Reading a nanobody interface on a BON domain, one variant at a time

The target is a BON domain-containing protein from Ktedonobacterales, and the binder is a nanobody.

Target sequence: MPSDLKQQIEKELVRNAETDASNITVEVQGSKVILRGLVHSYAERKAAEEAAWSAPGVSEVDNQIVISLL
Starting nanobody: QVQLQESGGGLVQAGGSLRLSCAASGSISSIEIMGWYRQAPGKEREFVAAITRSGAAVYADSVKGRFTISRDNAKNTVYLQMNSLKPEDTAVYYCAVRPSLLDPKVYWGQGTQVTVSS

The two are predicted to dock like this:
């Protein structure tokens, strides 16, 4: 189902203490995942990317997340 | 060391436009994140917009649709086009840059005043 991949990634983001899933948007285009948003650390950005890669069938992750300068 | 030079601030009537610029110079090869923050009297400094080297941009809700951030990587310069300005946009606007994703070091400009009269 097209929504299954997005839901799996969003669930992993909610589960991960390093991320605030409400500040991250997940877009799926076939097997490509695009991540957008504003986070507060490199660790949080990295954790979101790892969540996207953990989902089955992902072949590409485009991480467009920006890290806050504050 | 990185030095930041802001320009483009000033006084404008509500509904008007201003374009801010911030040029980064010094011992740098590239800059991953460039952005704009602002501080009104009596308030905390707040996020306005930021942009990555690849062009991904994020905006505060209060400025979406009115402000546009862009950058020129060859000049290490970031711009903020501010349209439909409101008195609530009155603040000192600060340029900030983060050269590396892995190193949290951030450099700040001295700020430029933007004043929007009604």
């Amino acid at each position: 189902m097209p929504s299954d991949l997005k839901q799996q990634i969003e669930k992993e983001l909610v589960r991960n203490a390093e991320t605030d899933a409400s500040n991250i948007t997940v877009e799926v285009q076939g097997s490509k995942v695009i991540l957008r948003g504003l986070v507060h650390s490199y660790a949080e950005r990295k954790a979101a990317e790892e969540a996207a890669w953990s989902a089955p069938g992902v072949s590409e992750v485009d991480n467009q997340i920006v890290i806050s300068l504050l | 060391q990185v030095q930041l030079q802001e320009s483009g601030g000033g006084l404008v009537q509500a509904g008007g436009s201003l374009r801010l610029s911030c040029a980064a110079s010094g011992s740098i090869s590239s800059i991953e994140i460039m952005g704009w923050y602002r501080q009104a009297p009596g308030k905390e400094r707040e996020f306005v917009a930021a942009i990555t080297r690849s062009g991904a941009a994020v905006y505060a809700d209060s400025v979406k649709g009115r402000f546009t951030i862009s950058r020129d990587n060859a000049k290490n310069t970031v711009y903020l086009q501010m349209n439909s300005l409101k008195p609530e946009d009155t603040a000192v606007y600060y340029c900030a840059v983060r050269p590396s994703l892995l190193d949290p070091k951030v450099y700040w400009g001295q700020g430029t005043q933007v004043t929007v009269s009604s």

Every structure and every effect on binding described here is computed by a prediction model, not measured, and real binding may differ.

1. Would Thr52Leu + Ala96Trp tend to improve or spoil binding to the target? In the starting design, our first baseline, Thr52 sits in CDR2 against the target's Val66, and Ala96 sits at the start of CDR3 against the target's Leu69. The pair is predicted to spoil binding, by a large margin, so the baseline stays as it was. The model cannot settle on how this variant docks, which leaves its new contacts unknown. Tryptophan is far bulkier than alanine and may be too big for the space beside Leu69, but the two changes were not separated.

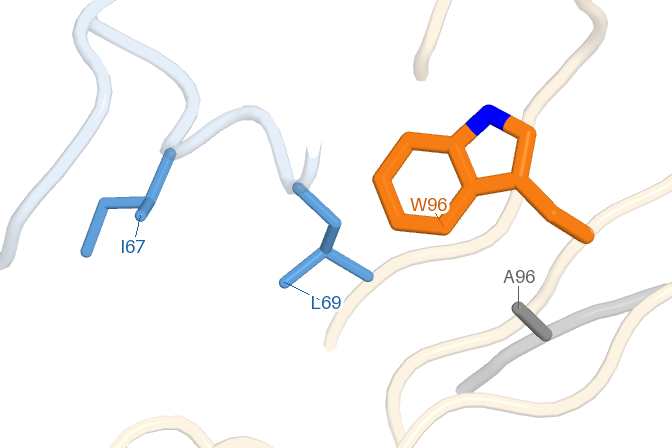
Ala96Trp in close-up, with the old side chain gray, the new one orange and the target's Ile67 and Leu69 blue. Throughout, dashed lines are the polar contacts of just the one model drawn; the text counts only contacts that most of the models share.

2. Does Ile33Leu + Leu101Trp hurt the nanobody's binding? Ile33, in CDR1, lies against the target's Val66, Ile67 and Leu69, while Leu101, in CDR3, rests on the target's Tyr42. Yes, the prediction is a plain loss, and the baseline is kept. No reliable docked arrangement emerges, so the contacts cannot say why. The first change only rearranges a side chain of the same size, while the second adds a large aromatic ring; nothing here tells us which one costs more.

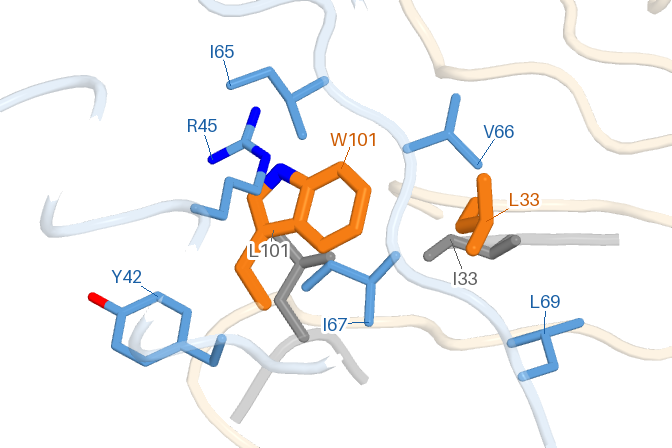
Ile33Leu and Leu101Trp, shown with the target's Tyr42, Arg45, Ile65, Val66, Ile67 and Leu69.

3. What does Ile33Val + Arg98Leu do to binding? Ile33 covers the target's Val66, Ile67 and Leu69, and Arg98, in CDR3, lies against Ile67 and Leu69 of the same patch. Decline, says the model, and a large one; neither change is carried forward. The variant's pose is too uncertain to read. Valine is slightly smaller than isoleucine and offers the target less greasy surface, which may contribute, though the effect of losing the arginine is mixed in with it.

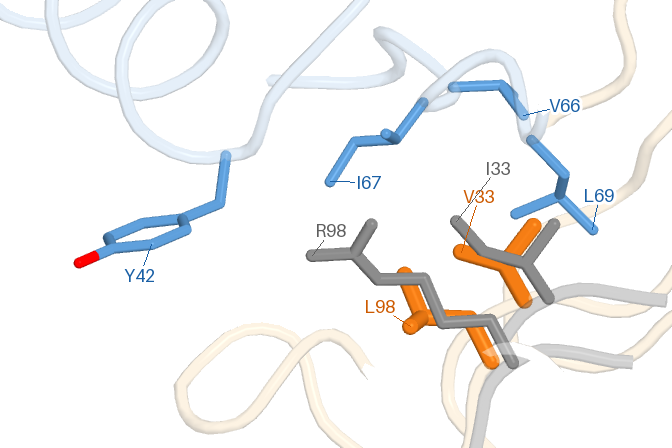
Ile33Val and Arg98Leu, shown with the target's Tyr42, Val66, Ile67 and Leu69.

4. Is binding impaired by Ala56Ser + Val106Ile? Ala56 is a CDR2 residue touching the target's Gln64, and Val106, near the end of CDR3, touches the target's Leu69. Yes, it is predicted to be heavily impaired, and the baseline does not move. Both changes are small: one adds a hydroxyl group, the other a single carbon. With no trustworthy pose for the variant, the contacts don't explain why so little should cost so much.

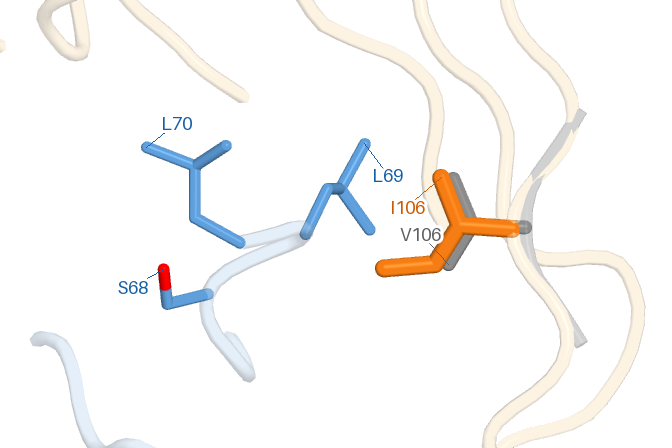
Val106Ile laid onto the earlier design's pose, with the target's Ser68, Leu69 and Leu70.

5. What verdict would you give Leu101Asn + Leu102Tyr for binding the target? These neighbours in CDR3 both rest on the target's Tyr42. Unfavourable: predicted binding drops sharply, and both leucines stay. The model finds no dependable placement for the variant. Asparagine is polar and smaller than leucine, so it probably makes a poorer partner for the ring of Tyr42, but the added tyrosine could be at fault as well.

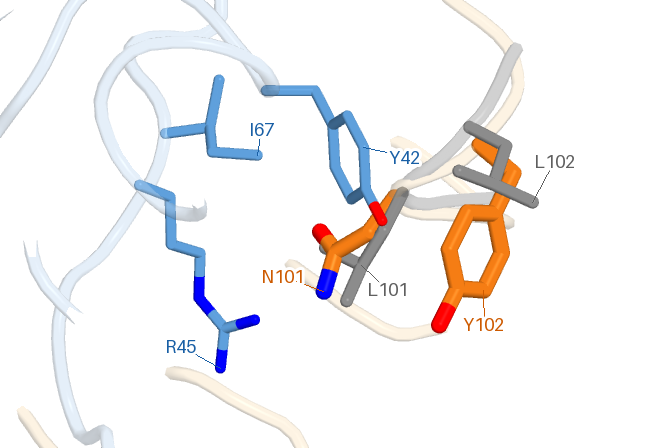
Leu101Asn and Leu102Tyr, shown with the target's Tyr42, Arg45 and Ile67.

6. Does Asp103Ser reduce the nanobody's affinity for the target? Asp103 belongs to CDR3 but has no lasting contact with the target. Yes, affinity is predicted to decrease, plainly though not drastically, and Asp103 remains. The docked arrangement becomes uncertain. Since the aspartate wasn't touching the target, its contacts can't explain the loss; an indirect effect through the loop is possible, but that is a guess.

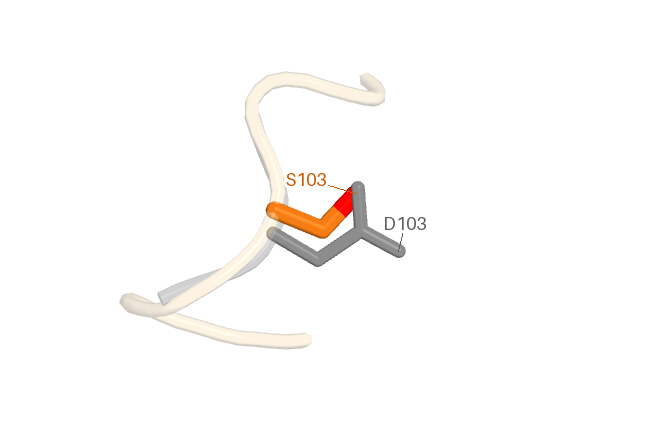
Asp103Ser in close-up, where no target residue is close enough to be drawn.

7. Would Thr52Ile + Leu101Trp make binding to the target better or worse? Thr52 touches the target's Val66, and Leu101 touches its Tyr42. The model expects better, by a clear step, so both changes are carried forward into a new baseline. Ile52 now reaches the target's Gln64 as well as Val66, and Trp101 spreads over Tyr42, Arg45 and Ile67. A greasier residue at 52 and a broad aromatic one at 101 plausibly cover more of the target, though the two share the credit.

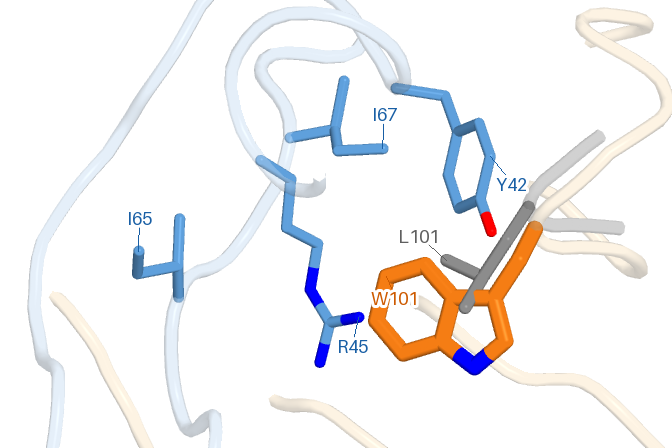
Leu101Trp, shown with the target's Tyr42, Arg45, Ile65 and Ile67.

8. Does Asp103Ser hurt binding when it is made on this new baseline? As before, Asp103 sits in CDR3 without a steady contact on the target. Yes, and the predicted loss is now large; the aspartate is kept. Once more the model is unsure how the variant docks. The contacts again offer no explanation, but the same change has now counted against the design in two different settings, so Asp103 seems to matter without touching the target.

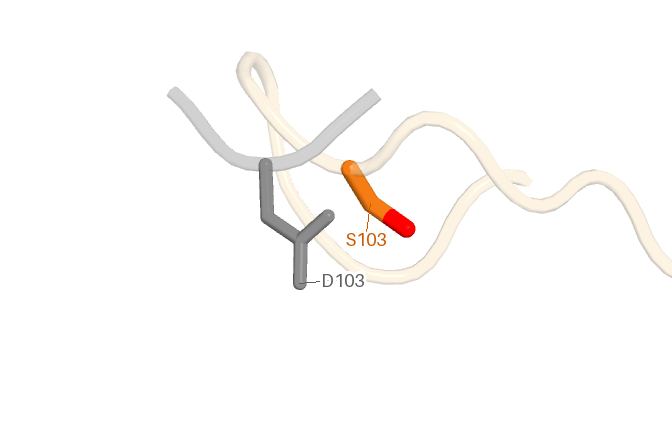
Asp103Ser made on the newer baseline, again with no target residue close enough to be drawn.

9. How would you sum up the effect of Arg98Ser on binding? Arg98 lies in CDR3 against the target's Ile67 and Leu69. Improvement, and a large one by prediction, so Ser98 joins the baseline. Its backbone now hydrogen-bonds to the target's Tyr42, and the residue packs against Tyr42 and Leu69. Elsewhere, the binder's Glu32 gains contact with Tyr42 and a salt bridge to the target's Arg45, and Ile33 gains Tyr42. In exchange, Ala96 lets go of Leu69, and Trp101 gives up Arg45 and Ile67. A small, uncharged residue probably lets this part of the loop sit closer to the target.

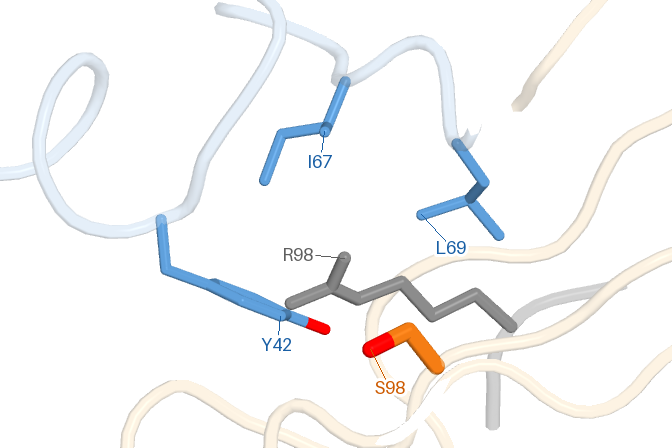
Arg98Ser, shown with the target's Tyr42, Ile67 and Leu69.

10. Is binding impaired by Ser98Asp? Ser98 makes that backbone hydrogen bond to the target's Tyr42 and packs on Tyr42 and Leu69. Yes, the model predicts severe impairment, and Ser98 stays. No clear pose is available for the variant. Aspartate is only a little larger than serine but carries a negative charge, which is likely to be unwelcome beside the greasy side chain of Leu69.

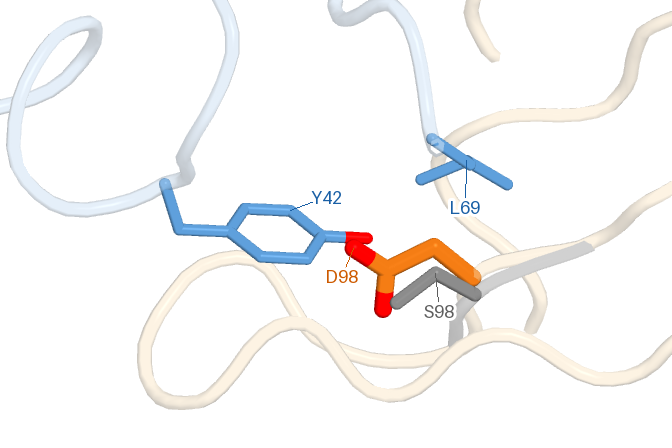
Ser98Asp laid onto the earlier design's pose, with the target's Tyr42 and Leu69.

11. What verdict does Glu32Gln + Ser100Gly earn for binding the target? Glu32, in CDR1, packs on the target's Tyr42 and forms a salt bridge with its Arg45; Ser100, in CDR3, hydrogen-bonds to Tyr42 through its backbone. Unfavourable, with a large predicted drop, so the baseline holds. Neither new residue keeps a steady contact. Ser98 also loses its backbone hydrogen bond, Phe47 loses Ser68 and Ile52 loses Gln64, while Trp101 regains Arg45 and Ile67. Glutamine has no charge, so it cannot replace the salt bridge, though the glycine may share the blame.

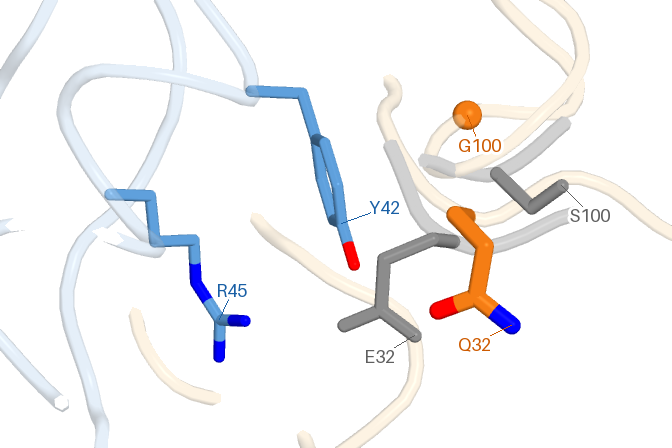
Glu32Gln and Ser100Gly, shown with the target's Tyr42 and Arg45.

12. Does Ile33Val + Ser100Gln reduce affinity for the target? Ile33 now covers the target's Tyr42, Ile67 and Leu69, and the backbone of Ser100 hydrogen-bonds to Tyr42. Yes, affinity is predicted to fall a long way, and both original residues remain. The model gives no firm arrangement to inspect. Valine's smaller greasy surface may again be a weakness, but the longer polar side chain at 100 could matter just as much.

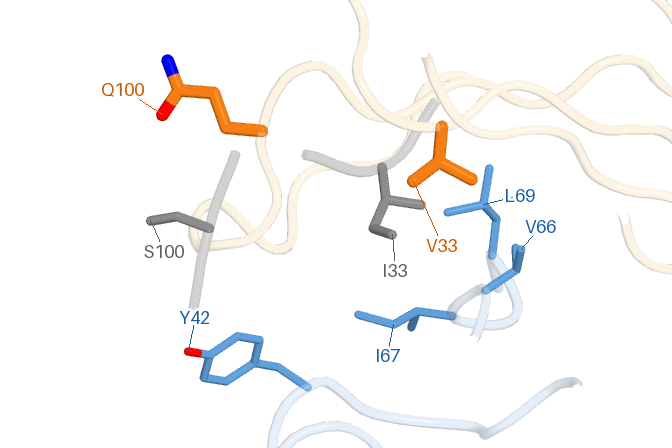
Ile33Val and Ser100Gln, shown with the target's Tyr42, Val66, Ile67 and Leu69.

13. Would Ser100Glu + Val106Ala be expected to help or harm binding? Ser100 offers its backbone hydrogen bond to the target's Tyr42, and Val106 packs on the target's Leu69. Harm, and a great deal of it, according to the model; the baseline is unchanged. Ala106 still touches Leu69, but Glu100 holds no steady contact. Glu32 loses both Tyr42 and its salt bridge to Arg45, and Ile33 loses Tyr42. Val58 picks up the target's Gly37, and Trp101 regains Arg45 and Ile67, evidently without making up the difference. A second negative charge on the binder may disturb the one that pairs with Arg45.

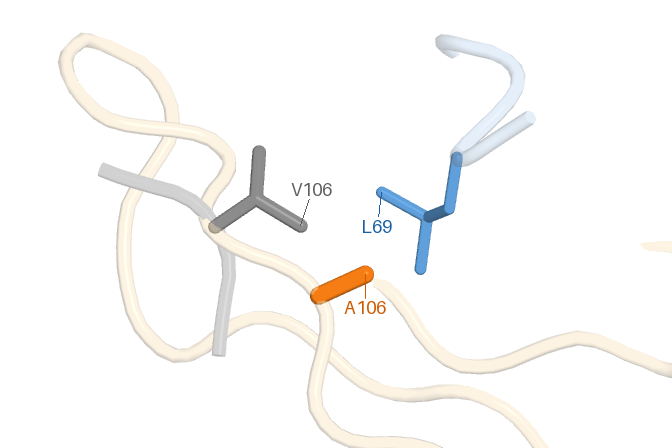
Val106Ala, shown with the target's Leu69.

14. Does Val58Ile + Ser100Ala hurt binding? Val58, in CDR2, lies against the target's Leu38 and Val66, and Ser100 makes its backbone hydrogen bond to Tyr42. Yes, the predicted loss is large, and neither change is kept. How the variant docks is unclear. Isoleucine is just one carbon bigger than valine, and alanine still has a backbone that could in principle bond, so the contacts leave this result unexplained.

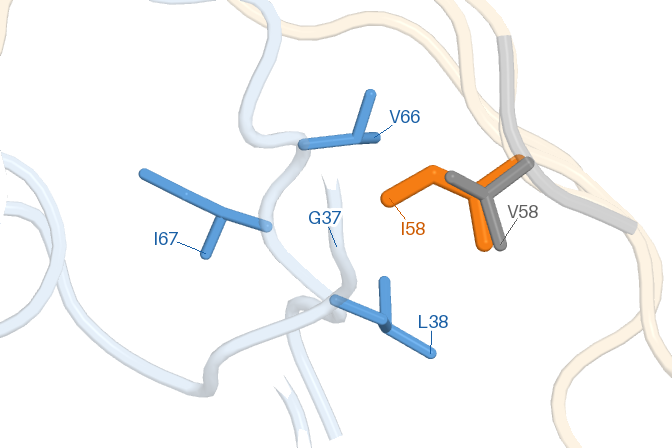
Val58Ile laid onto the earlier design's pose, with the target's Gly37, Leu38, Val66 and Ile67.

15. What does Ala56Phe do to binding? Ala56 is the small CDR2 residue against the target's Gln64. Decline, and the model puts it as a large one, so the alanine stays. The variant has no settled pose. Phenylalanine is much larger than alanine, and the likeliest reading is that there isn't room for it here.

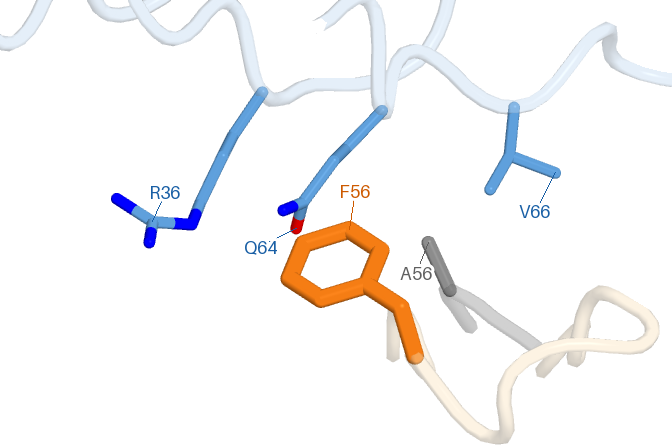
Ala56Phe, shown with the target's Arg36, Gln64 and Val66.

16. Is binding weakened by Ile52Leu + Pro99Ser? Ile52 packs on the target's Gln64 and Val66, while Pro99, in CDR3, just grazes Tyr42. Yes, weakened considerably by prediction, and the baseline stands. No pose is clear enough to interpret. Leucine is as greasy as isoleucine but differently branched, so its shape may suit this spot less well; losing the stiff proline might also matter.

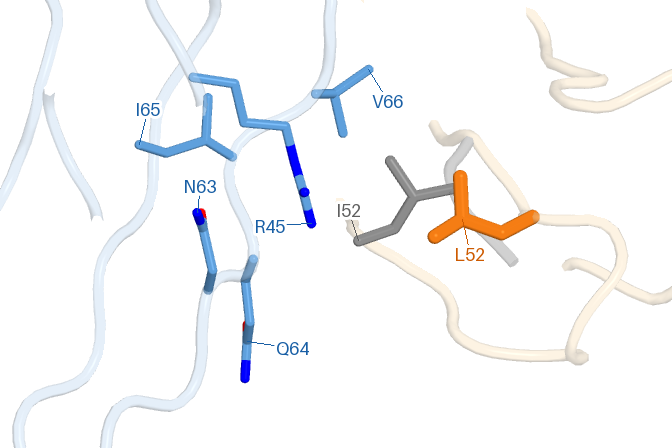
Ile52Leu, shown with the target's Arg45, Asn63, Gln64, Ile65 and Val66.

17. What verdict would you give Ile52Thr? This change, made alone, puts back the starting residue at a position that touches the target's Gln64 and Val66. Unfavourable: predicted binding falls steeply, and Ile52 is kept. The docked arrangement is no longer certain. Threonine is smaller and more polar, so it probably covers Val66 less well. The result also suggests that Ile52 is pulling its weight in this baseline.

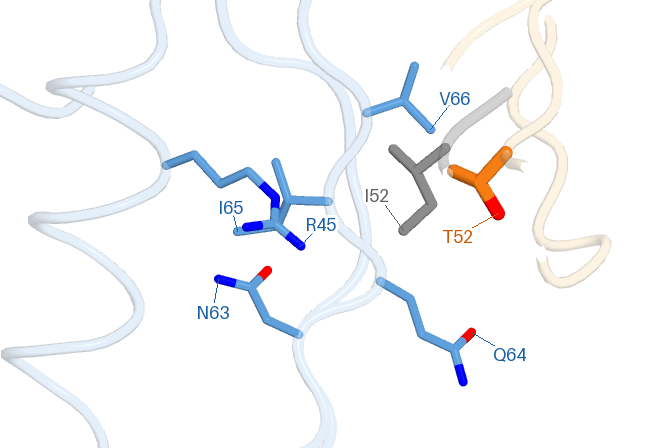
Ile52Thr, shown with the target's Arg45, Asn63, Gln64, Ile65 and Val66.

The best design overall is therefore the start plus Thr52Ile + Arg98Ser + Leu101Trp, and its predicted binding is far stronger than the starting design's.

Final nanobody: QVQLQESGGGLVQAGGSLRLSCAASGSISSIEIMGWYRQAPGKEREFVAAIIRSGAAVYADSVKGRFTISRDNAKNTVYLQMNSLKPEDTAVYYCAVSPSWLDPKVYWGQGTQVTVSS

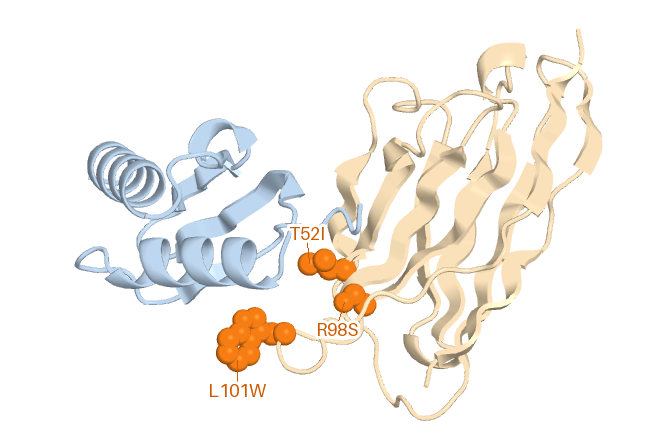
The whole final complex, with the target pale blue, the binder pale orange and the side chains that differ from the start as orange spheres.

What does this target want from a binder? The predictions favor a greasy surface with one well-placed negative charge. The target's Val66, Ile67 and Leu69 form a greasy strip, and the binder's Ile33, Ile52 and Val106 suit it. At 52, isoleucine is favored over threonine in the final setting, and leucine failed in both pairs that included it. At 33, valine and leucine also failed, though always alongside another change.

The target's Tyr42 is the busiest spot, met by Glu32, Ile33, Ser98, Ser100, Trp101 and Pro104. Position 98 wants something small and uncharged: serine is far better than arginine or aspartate there. Position 101 appears to suit a broad aromatic residue, although tryptophan was never tested alone and failed when paired with Ile33Leu. Glu32 is worth keeping for its salt bridge to the target's Arg45.

Some positions are best left alone. Ala56, beside the target's Gln64, should stay small, since phenylalanine is strongly disfavored. Every replacement at Ser100 came with a large predicted loss, but always with a partner change, so its own role is unproven. Asp103 touches nothing on the target, yet replacing it with serine was predicted to cost binding both times. Above all, the predictions warn against putting charge or excess bulk next to the greasy strip.